Mutating a nanobody against a Flavobacteriaceae endonuclease

The nanobody covers a mostly helical surface near the C-terminal end of the target sequence, which comes from a Flavobacteriaceae endonuclease. Tyrosines and aliphatic side chains lie there among polar and charged ones. All structures and outcomes here come from computation, with nothing measured at the bench.

Target: MYYVYILYSASLNKYYVGHTENVDLRLDQHNTKFFKNSWTAHSDDWIIFHTILCESKTQALKIERHIKNMKSRKYYFNLVQYSDIELKLKEKYKD

Starting nanobody: EVQLVESGGGLVQPGGSLRLSCAASGRTSDIKTMAWFRQAPGQEREFVAGILLELDFTLYADSVRGRFTNSRDNSKNTLYLQMNSLRAEDTAVYYCAASDDHDLGFSPGDSDDYYWGQGTLVTVSS

Backbone model:
Amino acid sequence: MYYVYILYSASLNKYYVGHTENVDLRLDQHNTKFFKNSWTAHSDDWIIFHTILCESKTQALKIERHIKNMKSRKYYFNLVQYSDIELKLKEKYKD
Amino acid sequence: EVQLVESGGGLVQPGGSLRLSCAASGRTSDIKTMAWFRQAPGQEREFVAGILLELDFTLYADSVRGRFTNSRDNSKNTLYLQMNSLRAEDTAVYYCAASDDHDLGFSPGDSDDYYWGQGTLVTVSS
């Protein structure tokens, strides 16, 4: 199972978008600075903002790229508020 | 640098239909959302319908859901609002709006984040 995730750091007031098979493990990896070269290592207060369960790794990669390209916290809030956007994304990027 | 021109307003009887058009020109490649708002005399502008252009995802105000439909002609950069089963309370000036960010939904207080058309009057009266 693959997930696209959006994290939020209150201390940085910033969002991070990624994909993983295990959201809880990946969140812990960010918060313990496992990824030393990532800019996310500047914070340890990451929380899950939103997750999207994907049907494949390919779909997750395409949806992740889409969300990263938006670069808009308004778009991230739309994903939370309007669940039908997620359905549209999964249909658009269906393998 | 985005120009929006509405058309299609007019007088219609209750239960009737109208189709509004909004033609966008200028730097339209930066536009991420478009929307319809309306303003009755003495009232604030209220959200009617909005669309995320990349996904063709449309959000409707509860008062128009099931009666109004957004659609687009990508070749003409034109947004349409099909208004069916019109009621007297739908009487208003209808404004087309566009945003270069992903503004969508109920917060018309963010009107400074939109490019606006001049409006087209819809009157629903016997």

Numbering runs sequentially along each chain, without an antibody scheme. Below, residues numbered 66 to 93 are the target's, and all others are the binder's. Each candidate is built on the incumbent, the best design so far, and its mutations carry forward only if it beats that design.

Q: The first candidate changes Leu55 to Met, Asp101 to Thr, Gly105 to Glu and Asp113 to Ser. In CDR2, Leu55 touches target Leu89. In CDR3, Asp101 hydrogen-bonds to Ser72, Gly105 grazes Tyr82 and Asp113 forms a salt bridge with Lys74. Is this a predicted upgrade for binding?

A: No, it is a sideways move, and the starting design stays. Met55 adds Tyr75 and Lys88, Glu105 hydrogen-bonds to Tyr82, Phe57 reaches Lys88 and His102 reaches Lys74. Thr101 and Ser113 lose steady contact, perhaps cancelling those gains.

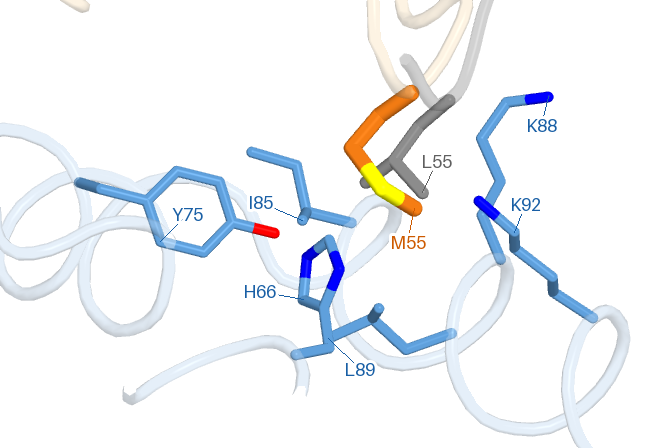
Leu55 to Met near Tyr75, Lys88 and Leu89, with the old side chain gray, the new one orange and target residues blue. Only one of the repeated predictions is pictured each time, with dashes for its possible hydrogen bonds; a bond that most other predictions lack is treated as absent in the text.

Q: What would you expect Glu54 to Gly, Leu55 to Arg, Phe57 to Ile and Asp103 to Tyr to do to binding? Glu54 lies against target His66 and Met70, Leu55 against Leu89, and Phe57 against Tyr82, Asp84 and Ile85. Asp103 pairs with Lys74.

A: They are predicted to weaken it. No reliable pose emerges, but lost packing and an arginine near target lysines are plausible causes.

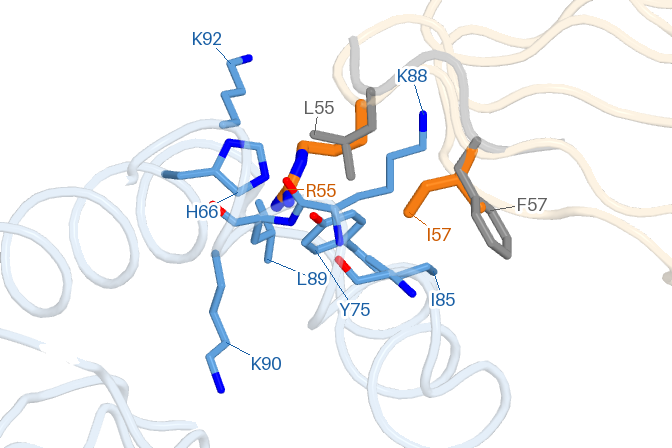
Leu55 to Arg and Phe57 to Ile, overlaid on the earlier pose near Ile85, Lys88 and Leu89.

Q: Asp56 brushes target Lys88, and Leu104 rests on Asn78 and Tyr82. Rank Asp56 to Pro plus Leu104 to Asp against the incumbent: which should bind more strongly?

A: The incumbent, by prediction. The candidate cannot be placed confidently. Proline may distort CDR2, or aspartate may be a poor partner for the tyrosine ring.

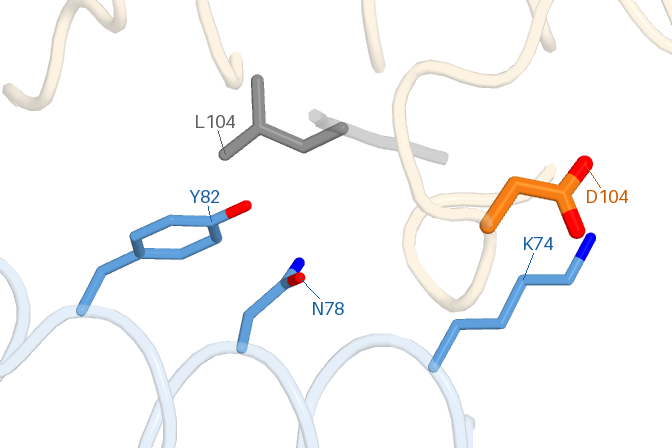
Leu104 to Asp, overlaid on the earlier pose near Asn78 and Tyr82.

Q: Glu54 touches target His66 and Met70. Would Glu54 to Asp likely compromise the binder's hold?

A: Unlikely; the modelled hold tightens, and this becomes the incumbent. Asp54 keeps both contacts, adds Tyr75 and hydrogen-bonds to His66 and Tyr75. Leu55 and Phe57 also gain Lys88. The charge is unchanged, so the shorter side chain probably positions its carboxylate better.

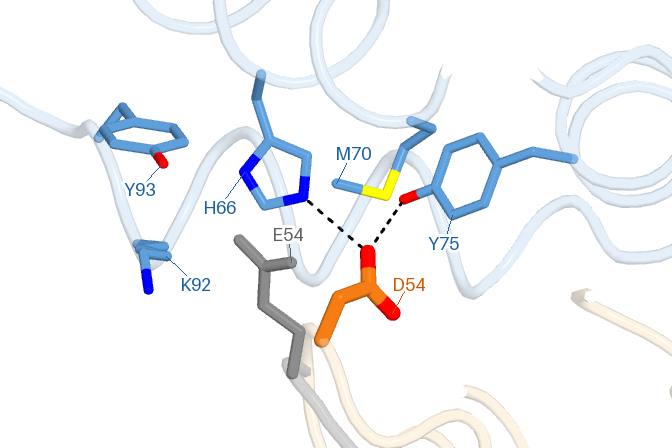
Glu54 to Asp beside His66, Met70 and Tyr75.

Q: Is Asp54 to Asn with Phe57 to Arg a gain or a loss, in your view? Asp54 bonds to target His66 and Tyr75, while Phe57 spans Tyr82, Asp84, Ile85 and Lys88.

A: It is a large predicted loss, with no dependable pose. The amide may disturb the hydrogen bonds, and arginine may replace the ring's packing poorly, but these effects cannot be separated.

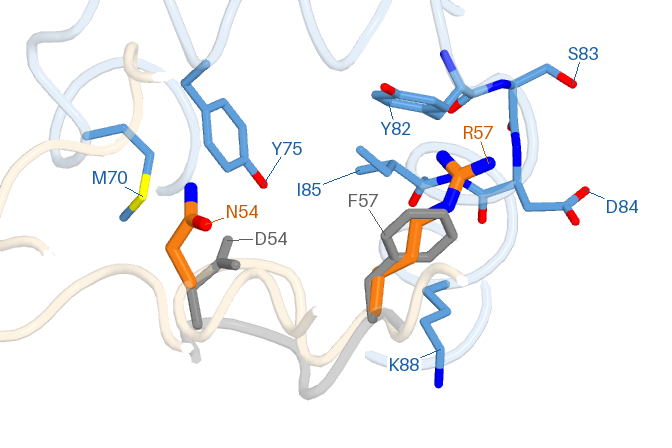
Asp54 to Asn and Phe57 to Arg, overlaid on the earlier pose near Tyr75, Tyr82 and Ile85.

Q: Leu59, in CDR2, leans on target Tyr82. Is Leu59 to Gln an upgrade?

A: No, the prediction is a sideways move, so leucine stays. Gln59 still meets Tyr82, suggesting that a polar side chain of similar size can supply this contact.

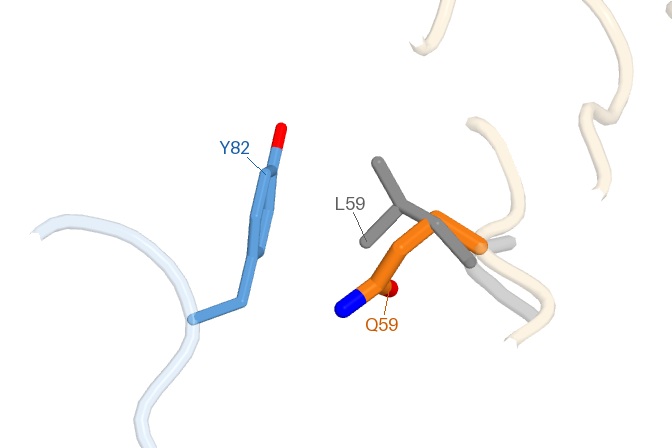
Leu59 to Gln beside Tyr82.

Q: What should Asp54 to Trp, Asp101 to Tyr, Asp103 to Gln and Gly105 to Leu do to binding, if anything? Asp54 bonds to target His66 and Tyr75, and Asp101 to Ser72. Asp101 and Asp103 both now pair with Lys74, while Gly105 has no steady partner.

A: They are expected to weaken it greatly, and the pose is uncertain. Removing three interacting carboxylates while adding bulk probably spoils both charge pairing and fit.

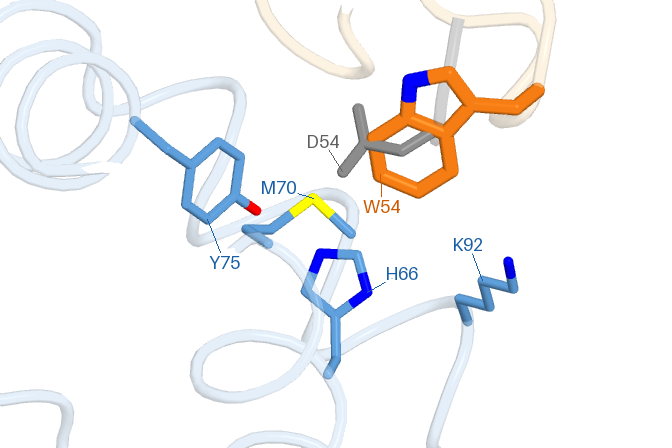
Asp54 to Trp near His66, Met70 and Tyr75.

Q: Leu55 touches target His66, Lys88 and Leu89, and Leu59 touches Tyr82. How does Leu55 to Val plus Leu59 to Phe rank against the incumbent?

A: The incumbent is predicted to bind more strongly. Val55 loses His66, and Phe59 leaves Tyr82. Although Leu104 gains Asn78, Asp54 loses Met70 and Asp101 loses its Ser72 bond. The altered shapes may shift how the loops sit.

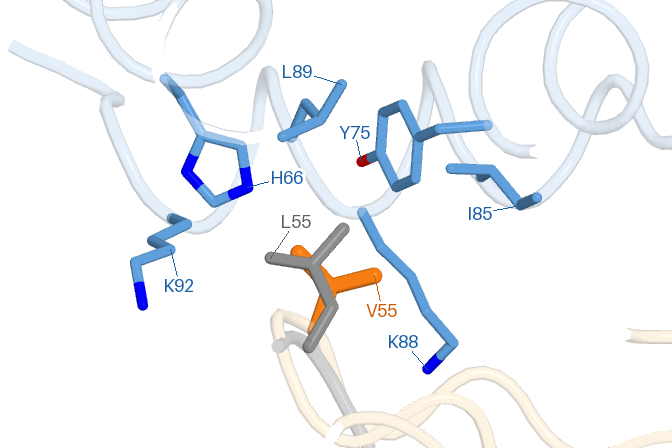
Leu55 to Val near His66, Lys88 and Leu89.

Q: Would Asp56 to Tyr with Asp101 to Phe compromise the hold? Asp56 skims target Lys88, while Asp101 engages Ser72 and Lys74.

A: Yes, severely, according to the prediction. No convincing pose remains. Phenylalanine cannot make the aspartate's polar contacts and may crowd the site, though Tyr56 could also contribute.

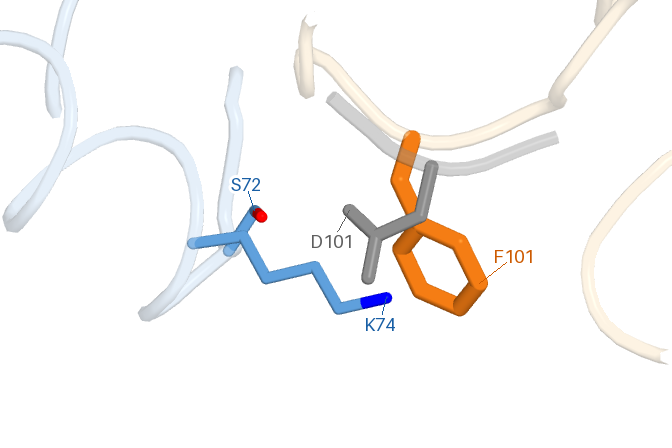
Asp101 to Phe beside Ser72 and Lys74.

Q: Asp54 sits against target His66, Met70 and Tyr75. Would you call Asp54 to Phe a gain or a loss?

A: It is a computed loss. Phe54 touches all three but forms neither hydrogen bond, and Leu55 loses His66. Packing alone apparently cannot replace the polar bonds here.

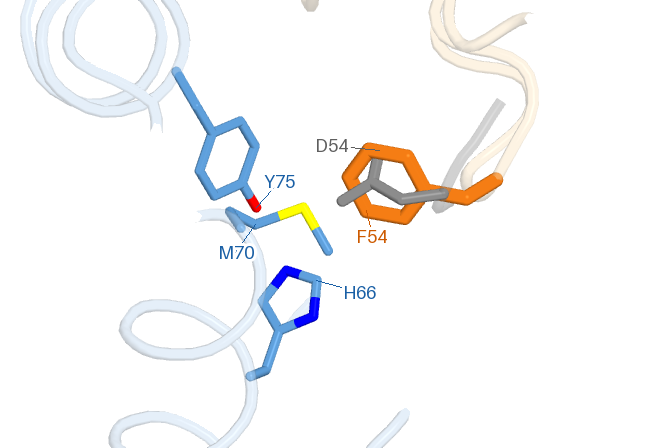
Asp54 to Phe among His66, Met70 and Tyr75.

Q: In CDR3, His102 rests on target Met70 and Tyr75 and makes a backbone hydrogen bond to Asn78, while Gly109 has no lasting contact. Is His102 to Phe with Gly109 to Ser an upgrade?

A: Yes, it is a predicted upgrade, and both mutations carry forward. Phe102 keeps those contacts and also packs against Ser72, Leu55 gains Lys92, and Ser109 finds no steady partner. A less polar ring plausibly suits the methionine and tyrosine, though neither mutation is tested alone.

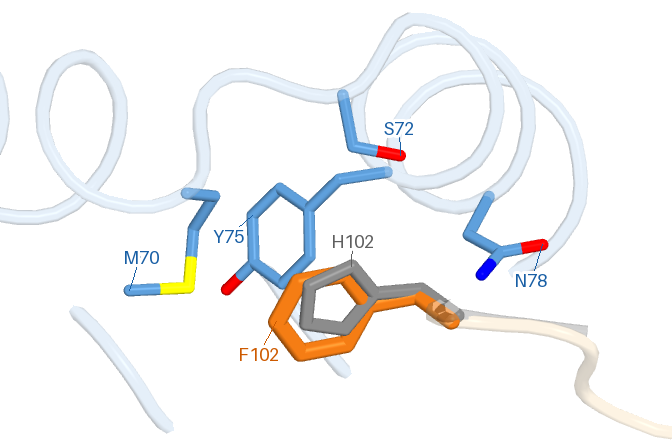
His102 to Phe among Met70, Ser72, Tyr75 and Asn78.

Q: What do you expect from Asp54 to Lys with Leu55 to Val? Asp54 bonds to target His66 and Tyr75, and Leu55 touches His66, Lys88, Leu89 and Lys92.

A: Predicted binding weakens sharply, leaving no trustworthy pose. Lysine is longer and oppositely charged, so it probably disrupts the hydrogen bonds, while valine has less reach than leucine.

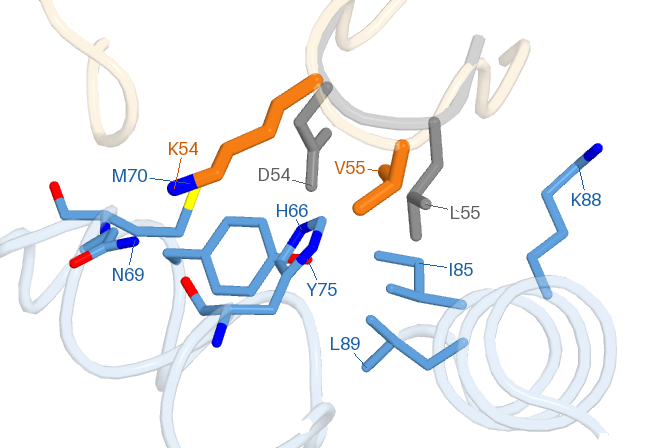
Asp54 to Lys and Leu55 to Val, overlaid on the earlier pose near His66, Tyr75 and Leu89.

Q: Asp101 engages target Ser72 and Lys74, and Leu104 lies on Tyr82. Which should bind more strongly, the incumbent or Asp101 to Ile plus Leu104 to Gln?

A: The incumbent, by a wide computed margin. The candidate's placement is unresolved. Putting a hydrophobic group beside polar partners and a polar group against a ring may mismatch both sites.

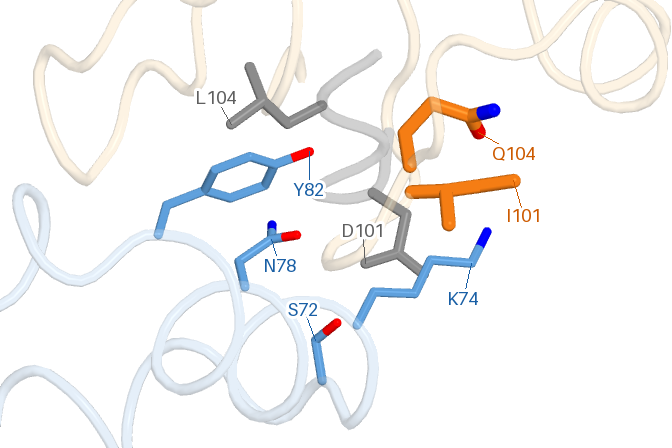
Asp101 to Ile and Leu104 to Gln, overlaid on the earlier pose near Ser72, Lys74 and Tyr82.

Q: Leu55 nestles among target His66, Lys88, Leu89 and Lys92, and Leu59 meets Tyr82. Would Leu55 to Gly with Leu59 to Ala compromise the hold?

A: Yes, the predicted hold is far weaker, with no settled pose. Trimming both leucines probably removes packing surface, and glycine may loosen CDR2.

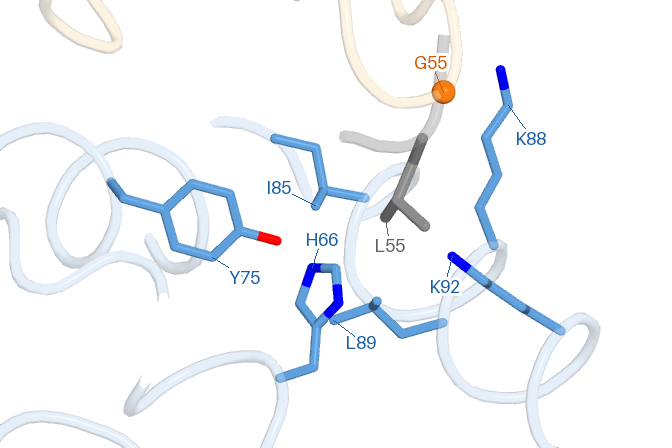
Leu55 to Gly near His66, Lys88, Leu89 and Lys92.

Q: Are Ile31 to Val and Thr33 to Ser in CDR1, together with Asp103 to Asn and Phe106 to Tyr in CDR3, a gain or a loss? Only Asp103 has steady contact, including a salt bridge with target Lys74.

A: They are a predicted gain, and all four enter the incumbent. Asn103 hydrogen-bonds to Lys74, which gains salt bridges with binder Asp110 and Asp113. The other mutated residues still lack steady contacts. Neutralizing position 103 may free the lysine for those aspartates, but indirect effects of the other mutations remain possible.

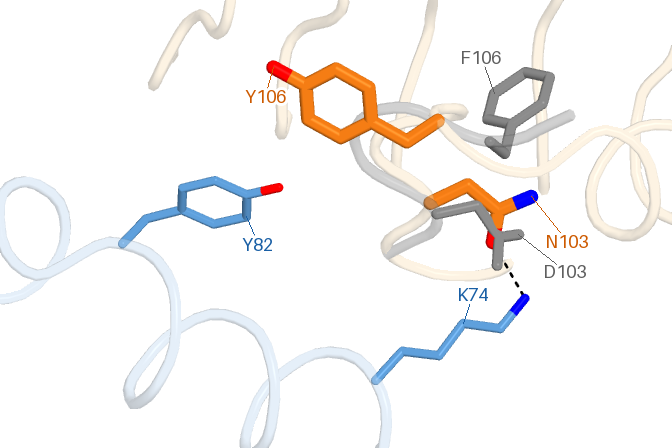
Asp103 to Asn and Phe106 to Tyr, with Lys74 and Tyr82.

Q: Is combining Leu55 to Gln, Phe102 to Met, Leu104 to Pro and Asp110 to Ser an upgrade? Leu55 contacts target Leu89 and its surroundings, Phe102 covers Met70, Ser72 and Tyr75, Leu104 touches Tyr82, and Asp110 pairs with Lys74.

A: No, it is a steep predicted downgrade without a reliable pose. Poorer packing, a missing salt bridge and proline's constraint on CDR3 could each contribute.

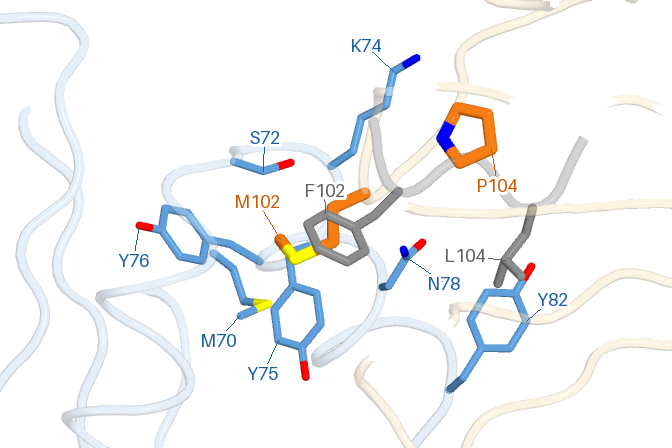
Phe102 to Met and Leu104 to Pro, overlaid on the earlier pose near Met70, Tyr75 and Tyr82.

Q: Leu52, in CDR2, now only grazes target Asn78 and Ile85. What would Leu52 to Ile do to binding, if anything?

A: It is predicted to weaken it greatly. Ile52 still brushes Asn78, but Asp54 loses its hydrogen bond to His66 and its packing against His66 and Met70. Branching closer to the backbone may displace the loop, so a residue with little contact can still matter.

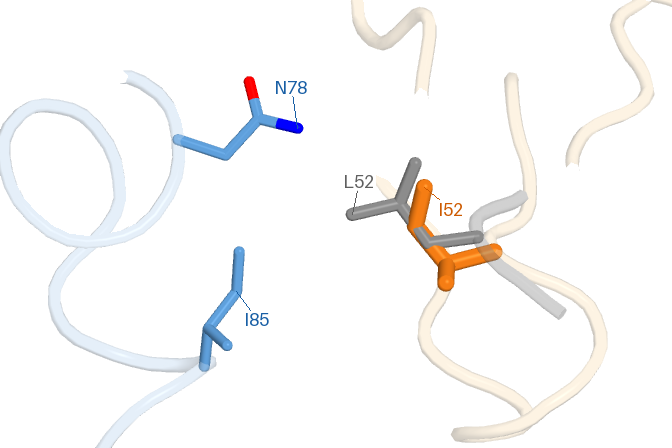
Leu52 to Ile near Asn78 and Ile85.

Q: Asp101 hydrogen-bonds to target Ser72 and lies against Lys74. Rank Asp101 to Trp against the incumbent.

A: The incumbent's predicted binding is far stronger, and the candidate finds no clear pose. Threonine appears here in a candidate with no net loss, so bulk may matter more than the missing hydrogen bond.

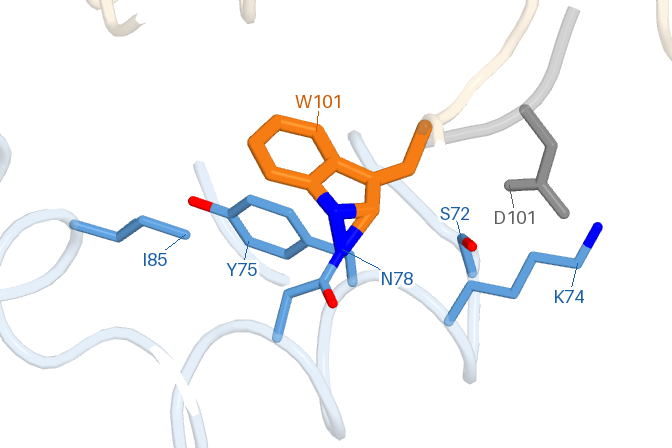
Asp101 to Trp near Ser72, Lys74 and Tyr75.

The best design overall carries Ile31 to Val, Thr33 to Ser, Glu54 to Asp, His102 to Phe, Asp103 to Asn, Phe106 to Tyr and Gly109 to Ser. Its predicted binding is far better than the starting design's, and its interface is modelled with confidence.

Final nanobody: EVQLVESGGGLVQPGGSLRLSCAASGRTSDVKSMAWFRQAPGQEREFVAGILLDLDFTLYADSVRGRFTNSRDNSKNTLYLQMNSLRAEDTAVYYCAASDDFNLGYSPSDSDDYYWGQGTLVTVSS

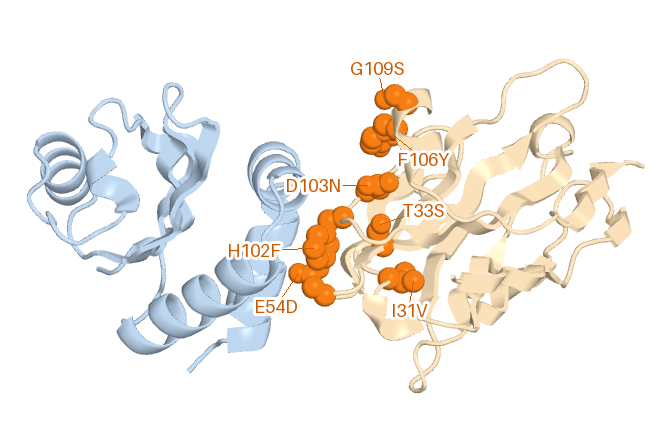
The final complex, with the target pale blue, the binder pale orange and the mutated side chains as orange spheres.

In CDR2, the predictions favor a short carboxylate at binder position 54, bonded to target His66 and Tyr75, and leucine at 52, apparently supporting it. They favor keeping Leu55 against Leu89 and the nearby lysines, and Phe57 across Tyr82 and Ile85. Position 59 accepts leucine or glutamine.

In CDR3, they favor a small polar residue at 101 beside target Ser72, phenylalanine at 102 over Met70 and Tyr75, and leucine at 104 on Tyr82, with Asn103, Asp110 and Asp113 surrounding Lys74.

The clearest things to avoid are an aromatic ring at 54 or 101 and isoleucine at 52. Shrinking or charging the hydrophobic residues at 55, 57 and 104 also looks unfavorable, although that evidence, like the evidence for 102 and 103, comes from combined mutations.